Side-chain swaps in a nanobody against a DUF6877 protein

The target is a DUF6877 domain-containing protein: MKDGMERINQLLDEYDFPLNAIQMVRERLGDWFISGGKPTDGYVWQQARYLENLIRYGLAERKAVIE

The starting nanobody, numbered sequentially along its chain: QVQLVETGGGLVQPGGSLRLSCTASGFTSDILGMRWVRQAPGKGLEWLSGITGRLGTTTYADSVKGRFTISRDNAKNTLYLQMNSLQPDDTAVYFCAALTIVYSPRRRRLKKSEYWGQGTQVTVSS

Modelled complex:
């Protein structure tokens, strides 16, 4: 993964997360980037780990693949 | 059309003050925050100050803390930069920028987009 944004979007593509969790990540990222932060910063990776923890604890479902 | 328009630049003497304005229009999604950035002649971009859209939290680069004040008028979609105690090394083109992060259910991803104005020149000279 190039940066934490890329990891976040990989997770969003693969899993259905609660909308409030997606919104919270969006707002946290906005605050970070406005304050001079970058997509490569550890804080952005922490948001990816937050989503991974939702998967681990059964709060996000794998998306069905339609072919 | 998304548009950011800066006004208020000009020529001032050392020690003087200016207030820059930036009016945002045409946004269809929430602006998560806005910021000021400058580019001095022959130099790279320097982040100066930001204000978040959700809580209105302000942050400042050390180089301008105490001299510059960012503020926002939500009713007018206008961002301000009050610049006091200006010195010749504050001479630069000053840009306003706005950040959106949009979740697209169709694309199933977050998209970060940054919008910039054309900039306004500030010149501090005797």
């Amino acid at each position: 993964m190039k940066d934490g944004m890329e990891r976040i979007n990989q997770l969003l593509d693969e899993y259905d997360f609660p909308l409030n969790a997606i919104q919270m990540v969006r707002e946290r990222l906005g605050d970070w980037f406005i304050s001079g932060g970058k997509p490569t910063d550890g804080y952005v990776w922490q948001q990816a780990r937050y989503l991974e923890n939702l998967i681990r604890y059964g709060l996000a479902e794998r998306k069905a693949v339609i072919e | 059309q998304v548009q950011l328009v800066e006004t208020g630049g000009g020529l001032v003497q050392p020690g003087g003050s200016l207030r820059l304005s930036c009016t945002a229009s045409g946004f269809t999604s929430d602006i998560l925050g806005m910021r000021w950035v400058r580019q001095a002649p022959g130099k790279g971009l320097e982040w100066l100050s930001g204000i978040t859209g959700r809580l209105g939290t302000t942050t400042y680069a050390d180089s301008v803390k105490g001299r510059f004040t960012i503020s926002r008028d939500n009713a007018k979609n206008t961002l301000y930069l009050q610049m006091n105690s200006l010195q010749p090394d504050d001479t630069a083109v000053y840009f306003c920028a706005a950040l959106t992060i949009v979740y697209s259910p169709r694309r199933r991803r977050l998209k970060k987009s940054e919008y910039w104005g054309q900039g306004t020149q500030v010149t501090v000279s005797s």

All structures and outcomes here come from computation, not measurement.

The first variant puts lysine in place of Tyr103, a CDR3 residue that rests against the target's Leu12 and Ile22. The predicted verdict: strongly destabilizing for binding relative to the parent, here the starting nanobody. No reliable pose emerges, probably because a charged tip suits these hydrophobic neighbours poorly.

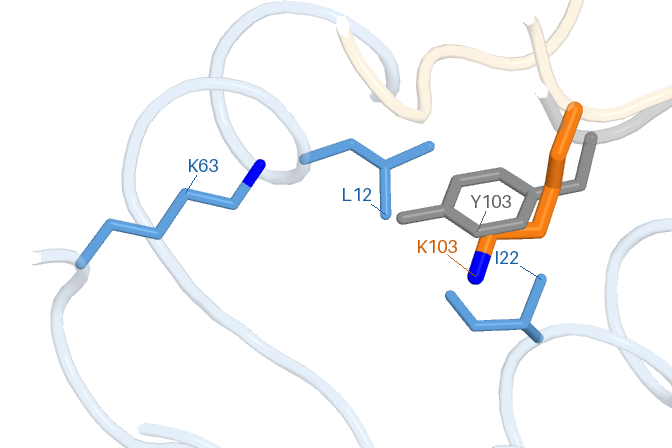
Lysine (orange) in place of Tyr103 (gray), with target Leu12, Ile22 and Lys63 (blue). These views use one predicted model apiece and draw its polar contacts as dashes; the text follows the consensus of the predictions, so the two can differ.

Next comes glutamine in place of Leu110 in CDR3. The leucine touches target Leu12 and Arg26, and its backbone hydrogen-bonds to target Asn9. So edited, the nanobody is expected to bind far less strongly. Its placement becomes uncertain, suggesting that a polar amide cannot replace leucine's hydrophobic packing.

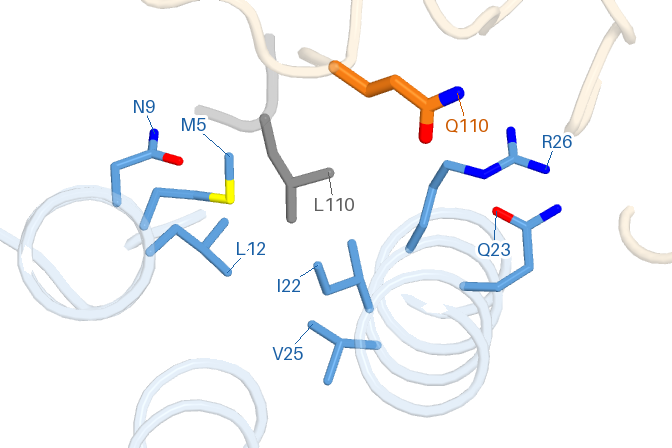
Glutamine in place of Leu110, overlaid on the parent's pose, with target Asn9, Leu12 and Arg26.

Methionine in place of Tyr103 returns to the contact with target Leu12 and Ile22. The bottom line is poorer predicted binding. Methionine still reaches both residues, so hydrophobicity alone seems insufficient: a broad, rigid ring may cover them better than a flexible chain.

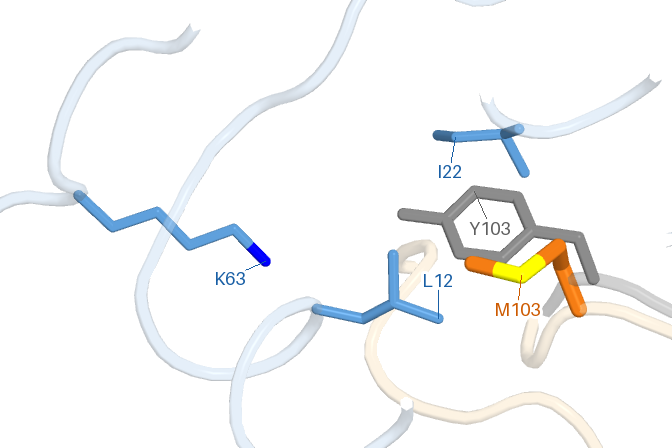
Methionine in place of Tyr103, with target Leu12, Ile22 and Lys63.

Another CDR3 variant has leucine in place of Ile101, which lies against target Arg26, Leu29 and Phe33 and hydrogen-bonds through its backbone to that arginine. Under this swap, modelled binding is worse. Leucine keeps everything except the Phe33 contact, so the position of the side chain's branch probably matters.

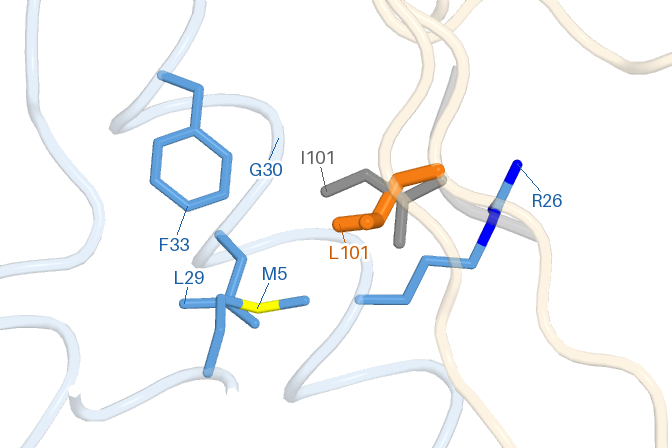
Leucine in place of Ile101, with target Arg26, Leu29 and Phe33.

One variant combines tyrosine in place of Ser29, isoleucine in place of Gly53, proline in place of Tyr103 and phenylalanine in place of Lys111. Of these, only Tyr103 steadily touches the target, at Leu12 and Ile22. This binder is predicted to stick far worse than the parent. It has no dependable pose. Losing the aromatic ring is a plausible cause, though no swap is isolated.

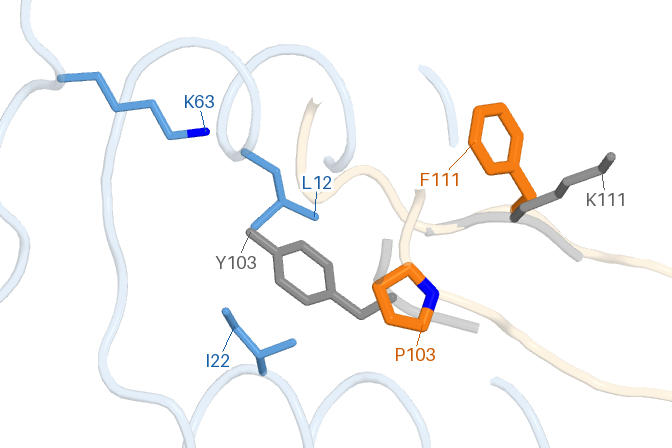
Proline in place of Tyr103 and phenylalanine in place of Lys111, with target Leu12, Ile22 and Lys63.

Tyrosine in place of Leu110 changes the residue touching target Asn9, Leu12 and Arg26. The computed effect on binding is strongly negative. The pose is again unresolved. Taken with glutamine, this suggests a site that favors both leucine's size and its nonpolar character.

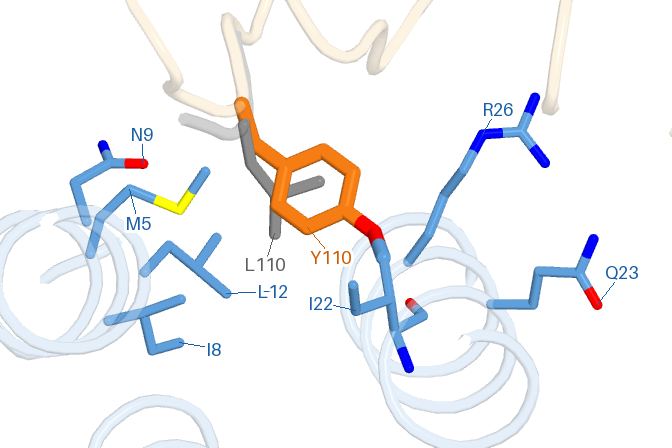
Tyrosine in place of Leu110, with target Asn9, Leu12 and Arg26.

The next variant has tryptophan in place of Ile51, glutamine in place of Thr52, glutamate in place of Arg108 and asparagine in place of Arg109. Ile51 grazes target Ile34, Thr52 meets target Asp31, and Arg109 meets target Asn9. Arg108 hydrogen-bonds to the target's Asp13 backbone and lies against its like-charged Lys63. The predicted verdict: strongly destabilizing for binding.

Glu108 forms a salt bridge with target Lys63 but loses the hydrogen bond and sits near negatively charged Asp13. The other swapped positions keep their partners. Elsewhere, binder Trp47 loses target Ile34 and Ser35, and binder Arg54 loses its salt bridge to target Glu27. These losses may outweigh the new charge pair, but no single swap can be blamed.

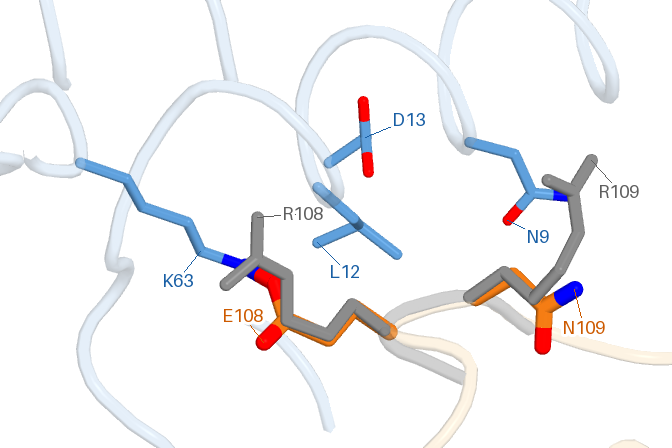
Glutamate in place of Arg108 and asparagine in place of Arg109, with target Asn9, Asp13 and Lys63.

Leucine in place of Arg108 alters only the residue beside target Asp13 and Lys63. With this swap, the nanobody is expected to bind far less strongly. Leucine merely brushes that patch, and binder Leu110 loses target Arg26. A branched hydrophobic group may suit this charged edge poorly and disturb nearby packing.

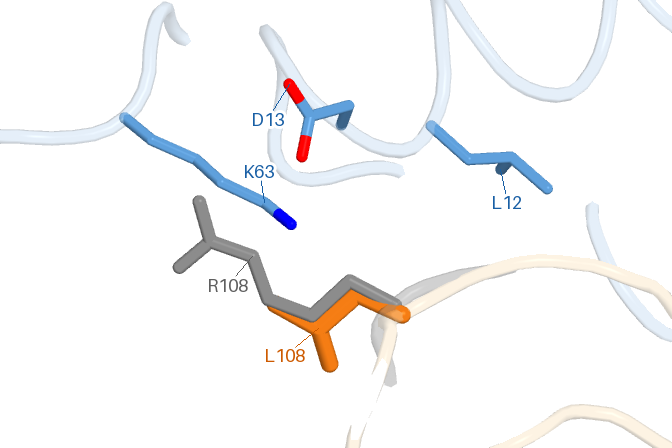
Leucine in place of Arg108, with target Leu12, Asp13 and Lys63.

In CDR1, arginine in place of Asp30 reverses a charge that forms a salt bridge with target Arg26. The bottom line is improved predicted binding, and this variant becomes the parent. Arg30 has no steady partner, binder Leu32 loses target Arg26 and Gly30, and binder Leu99 also loses that glycine. The contacts do not explain the gain, but the salt bridge appears dispensable.

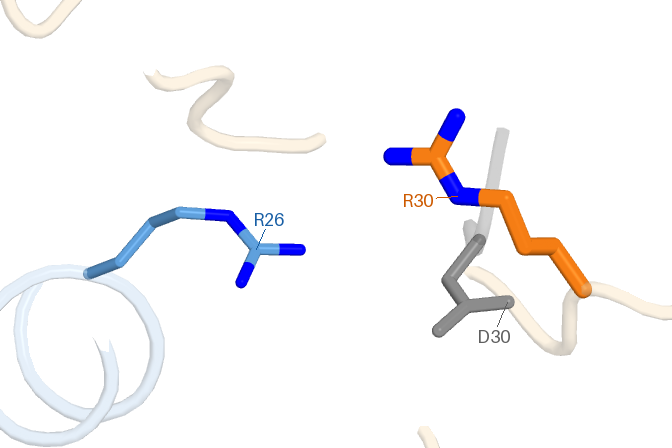
Arginine in place of Asp30, with the earlier binder overlaid on the variant's pose beside target Arg26.

To this parent come glutamate in place of Ile31, tyrosine in place of Leu32, isoleucine in place of Thr57 and phenylalanine in place of Lys111. None of the old residues, spread across the CDRs, consistently touches the target. Under these swaps, modelled binding is better, and all four carry forward into a new parent. The replacements make no steady contacts either, so the benefit may be indirect and belongs to the set as a whole.

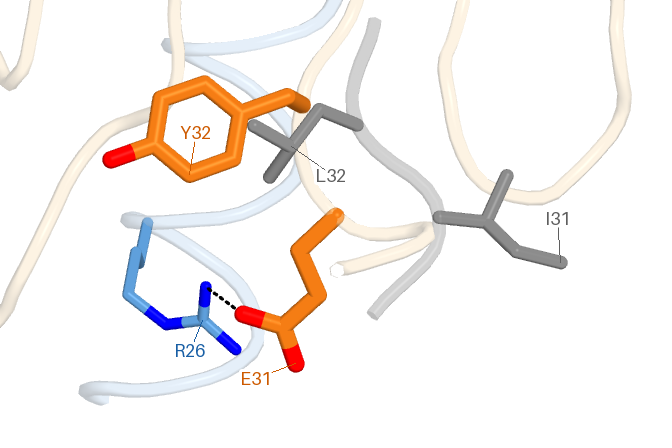
Glutamate in place of Ile31 and tyrosine in place of Leu32, with target Arg26.

Isoleucine in place of Gly50 adds bulk where CDR2 just grazes target Ile34. This binder is predicted to stick far worse than the parent. Ile50 now presses against Ile34, but binder Trp47 loses its hydrogen bond to that residue's backbone and its contact with target Ser35. Binder Arg35 also loses a hydrogen bond to the target's Phe33 backbone. The added bulk probably wedges these partners apart.

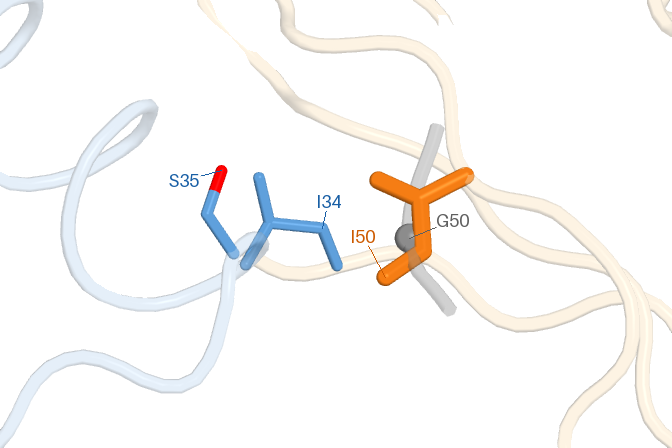
Isoleucine in place of Gly50, with target Ile34 and Ser35.

Next is glycine in place of Arg108. In the current parent, this arginine hydrogen-bonds to the target's Leu12 and Tyr15 backbones, touches its Asp13 and Lys63, and forms a salt bridge with its Asp16. The computed effect on binding is about neutral, and the parent stays. Glycine hardly reaches the target, while binder Tyr103 trades target Leu12 for Leu19. Arginine's bonds thus seem optional, and leucine's earlier penalty may reflect its own poor fit, although the parents differ.

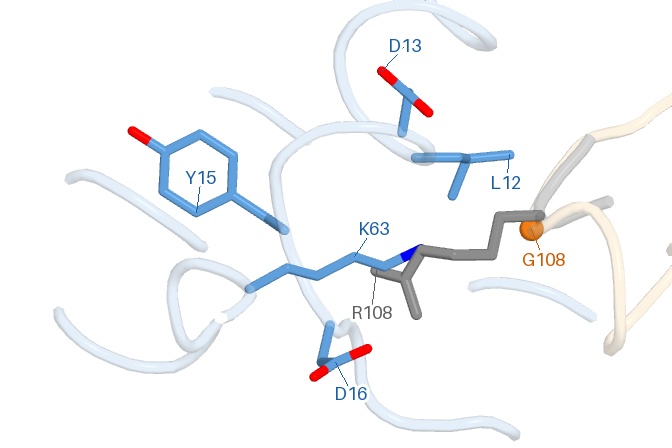
Glycine in place of Arg108, with target Leu12, Asp13, Tyr15, Asp16 and Lys63.

A CDR3 variant combines leucine in place of Ile101, tryptophan in place of Arg108, phenylalanine in place of Arg109 and isoleucine in place of Leu110. The old residues' target partners include Asn9, Leu12, Asp16, Arg26 and Phe33. The predicted verdict: strongly destabilizing for binding. No convincing pose remains. Leu101 is already unfavorable alone in the starting nanobody, and the other changes in shape may compound that.

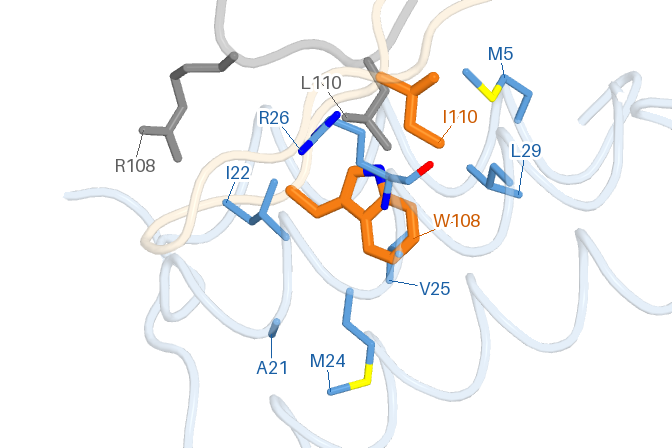
Tryptophan in place of Arg108 and isoleucine in place of Leu110, overlaid on the parent's pose, with target Ile22, Arg26 and Leu29.

Another variant carries tyrosine in place of Arg35, tryptophan in place of Thr52, tyrosine in place of Ile101 and glutamine in place of Arg109. On the target, the old residues meet the Phe33 backbone, Asp31, the patch around Leu29, and Asn9, respectively. So edited, the nanobody is expected to bind far less strongly. It cannot be placed reliably. The large rings may crowd the interface, though their separate effects are unknown.

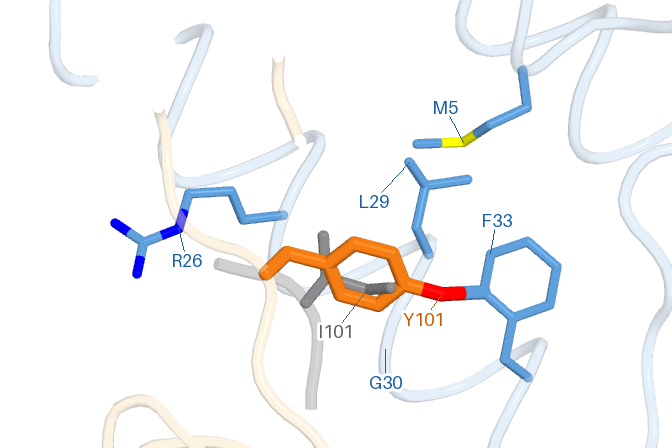
Tyrosine in place of Ile101, with target Arg26, Leu29 and Phe33.

Next come phenylalanine in place of Ser29, alanine in place of Gly53, lysine in place of Phe111 and proline in place of Lys112. Only Lys112 has a steady target partner, Phe33. The bottom line is essentially unaffected predicted binding, so the parent stays. Ala53 skims target Asp31, Pro112 loses target Phe33, and binder Arg35 loses its hydrogen bond. Those contacts appear expendable, at least in this combination.

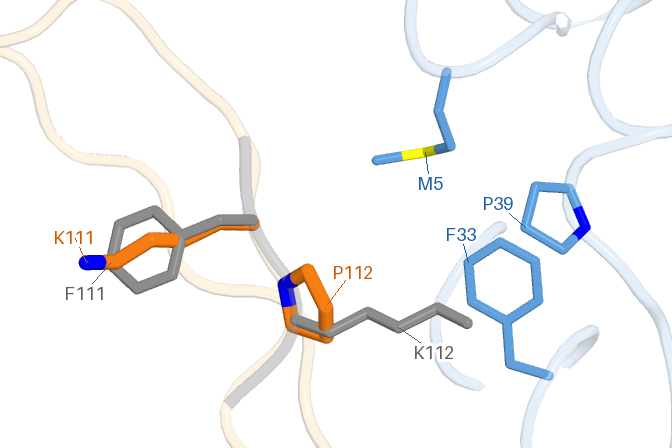
Proline in place of Lys112 and lysine in place of Phe111, with target Met5, Phe33 and Pro39.

Alanine in place of Gly53, now alone, changes a CDR2 residue with no steady target contact. Under this swap, modelled binding is about the same, and the parent is kept. The methyl group only skims target Asp31, probably too lightly to matter.

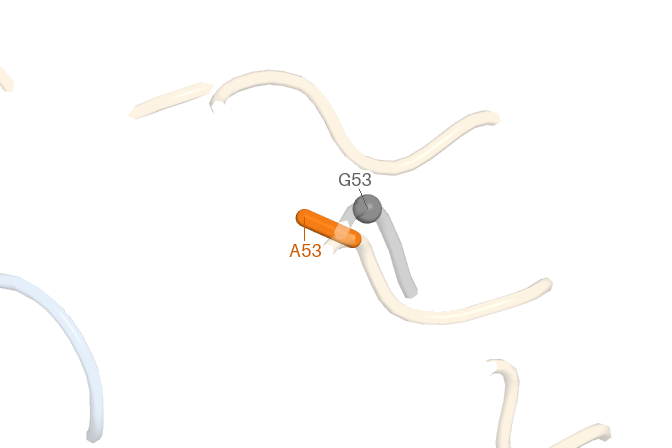
Alanine in place of Gly53, with no target residue near enough to show.

The best design carries Arg30, Glu31, Tyr32, Ile57 and Phe111, has a confidently modelled interface, and is predicted to bind far better than the start: QVQLVETGGGLVQPGGSLRLSCTASGFTSREYGMRWVRQAPGKGLEWLSGITGRLGITTYADSVKGRFTISRDNAKNTLYLQMNSLQPDDTAVYFCAALTIVYSPRRRRLFKSEYWGQGTQVTVSS

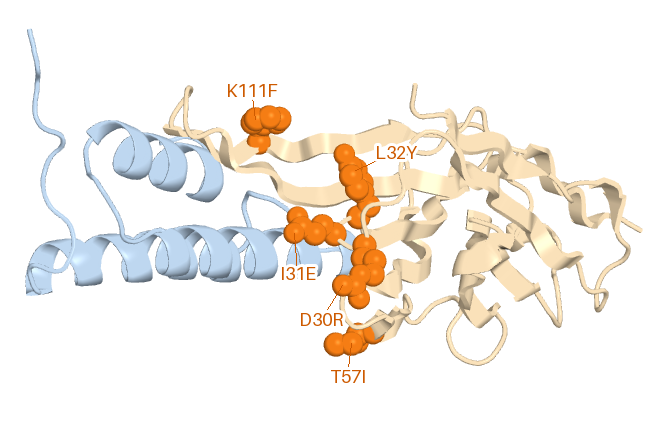
The final complex, with the target pale blue, the binder pale orange and side chains changed from the start as orange spheres.

For this target, the predictions favor a closely fitted hydrophobic CDR3: an aromatic Tyr103 on target Leu12 and Ile22, an aliphatic Leu110 on target Leu12 and Arg26, and a beta-branched Ile101 reaching target Leu29 and Phe33. Binder Leu99 adds packing on target Phe33 and Ile34. Glycine at binder position 50 seems to leave room for framework Trp47 to hydrogen-bond to the target's Ile34 backbone. Binder position 108 accepts arginine or glycine, whereas leucine fares poorly.

The predictions disfavor lysine or methionine at binder position 103, polar or larger residues at 110, leucine at 101 and bulk at 50. The predicted gains come from keeping that core intact and changing residues outside it, including arginine in place of Asp30.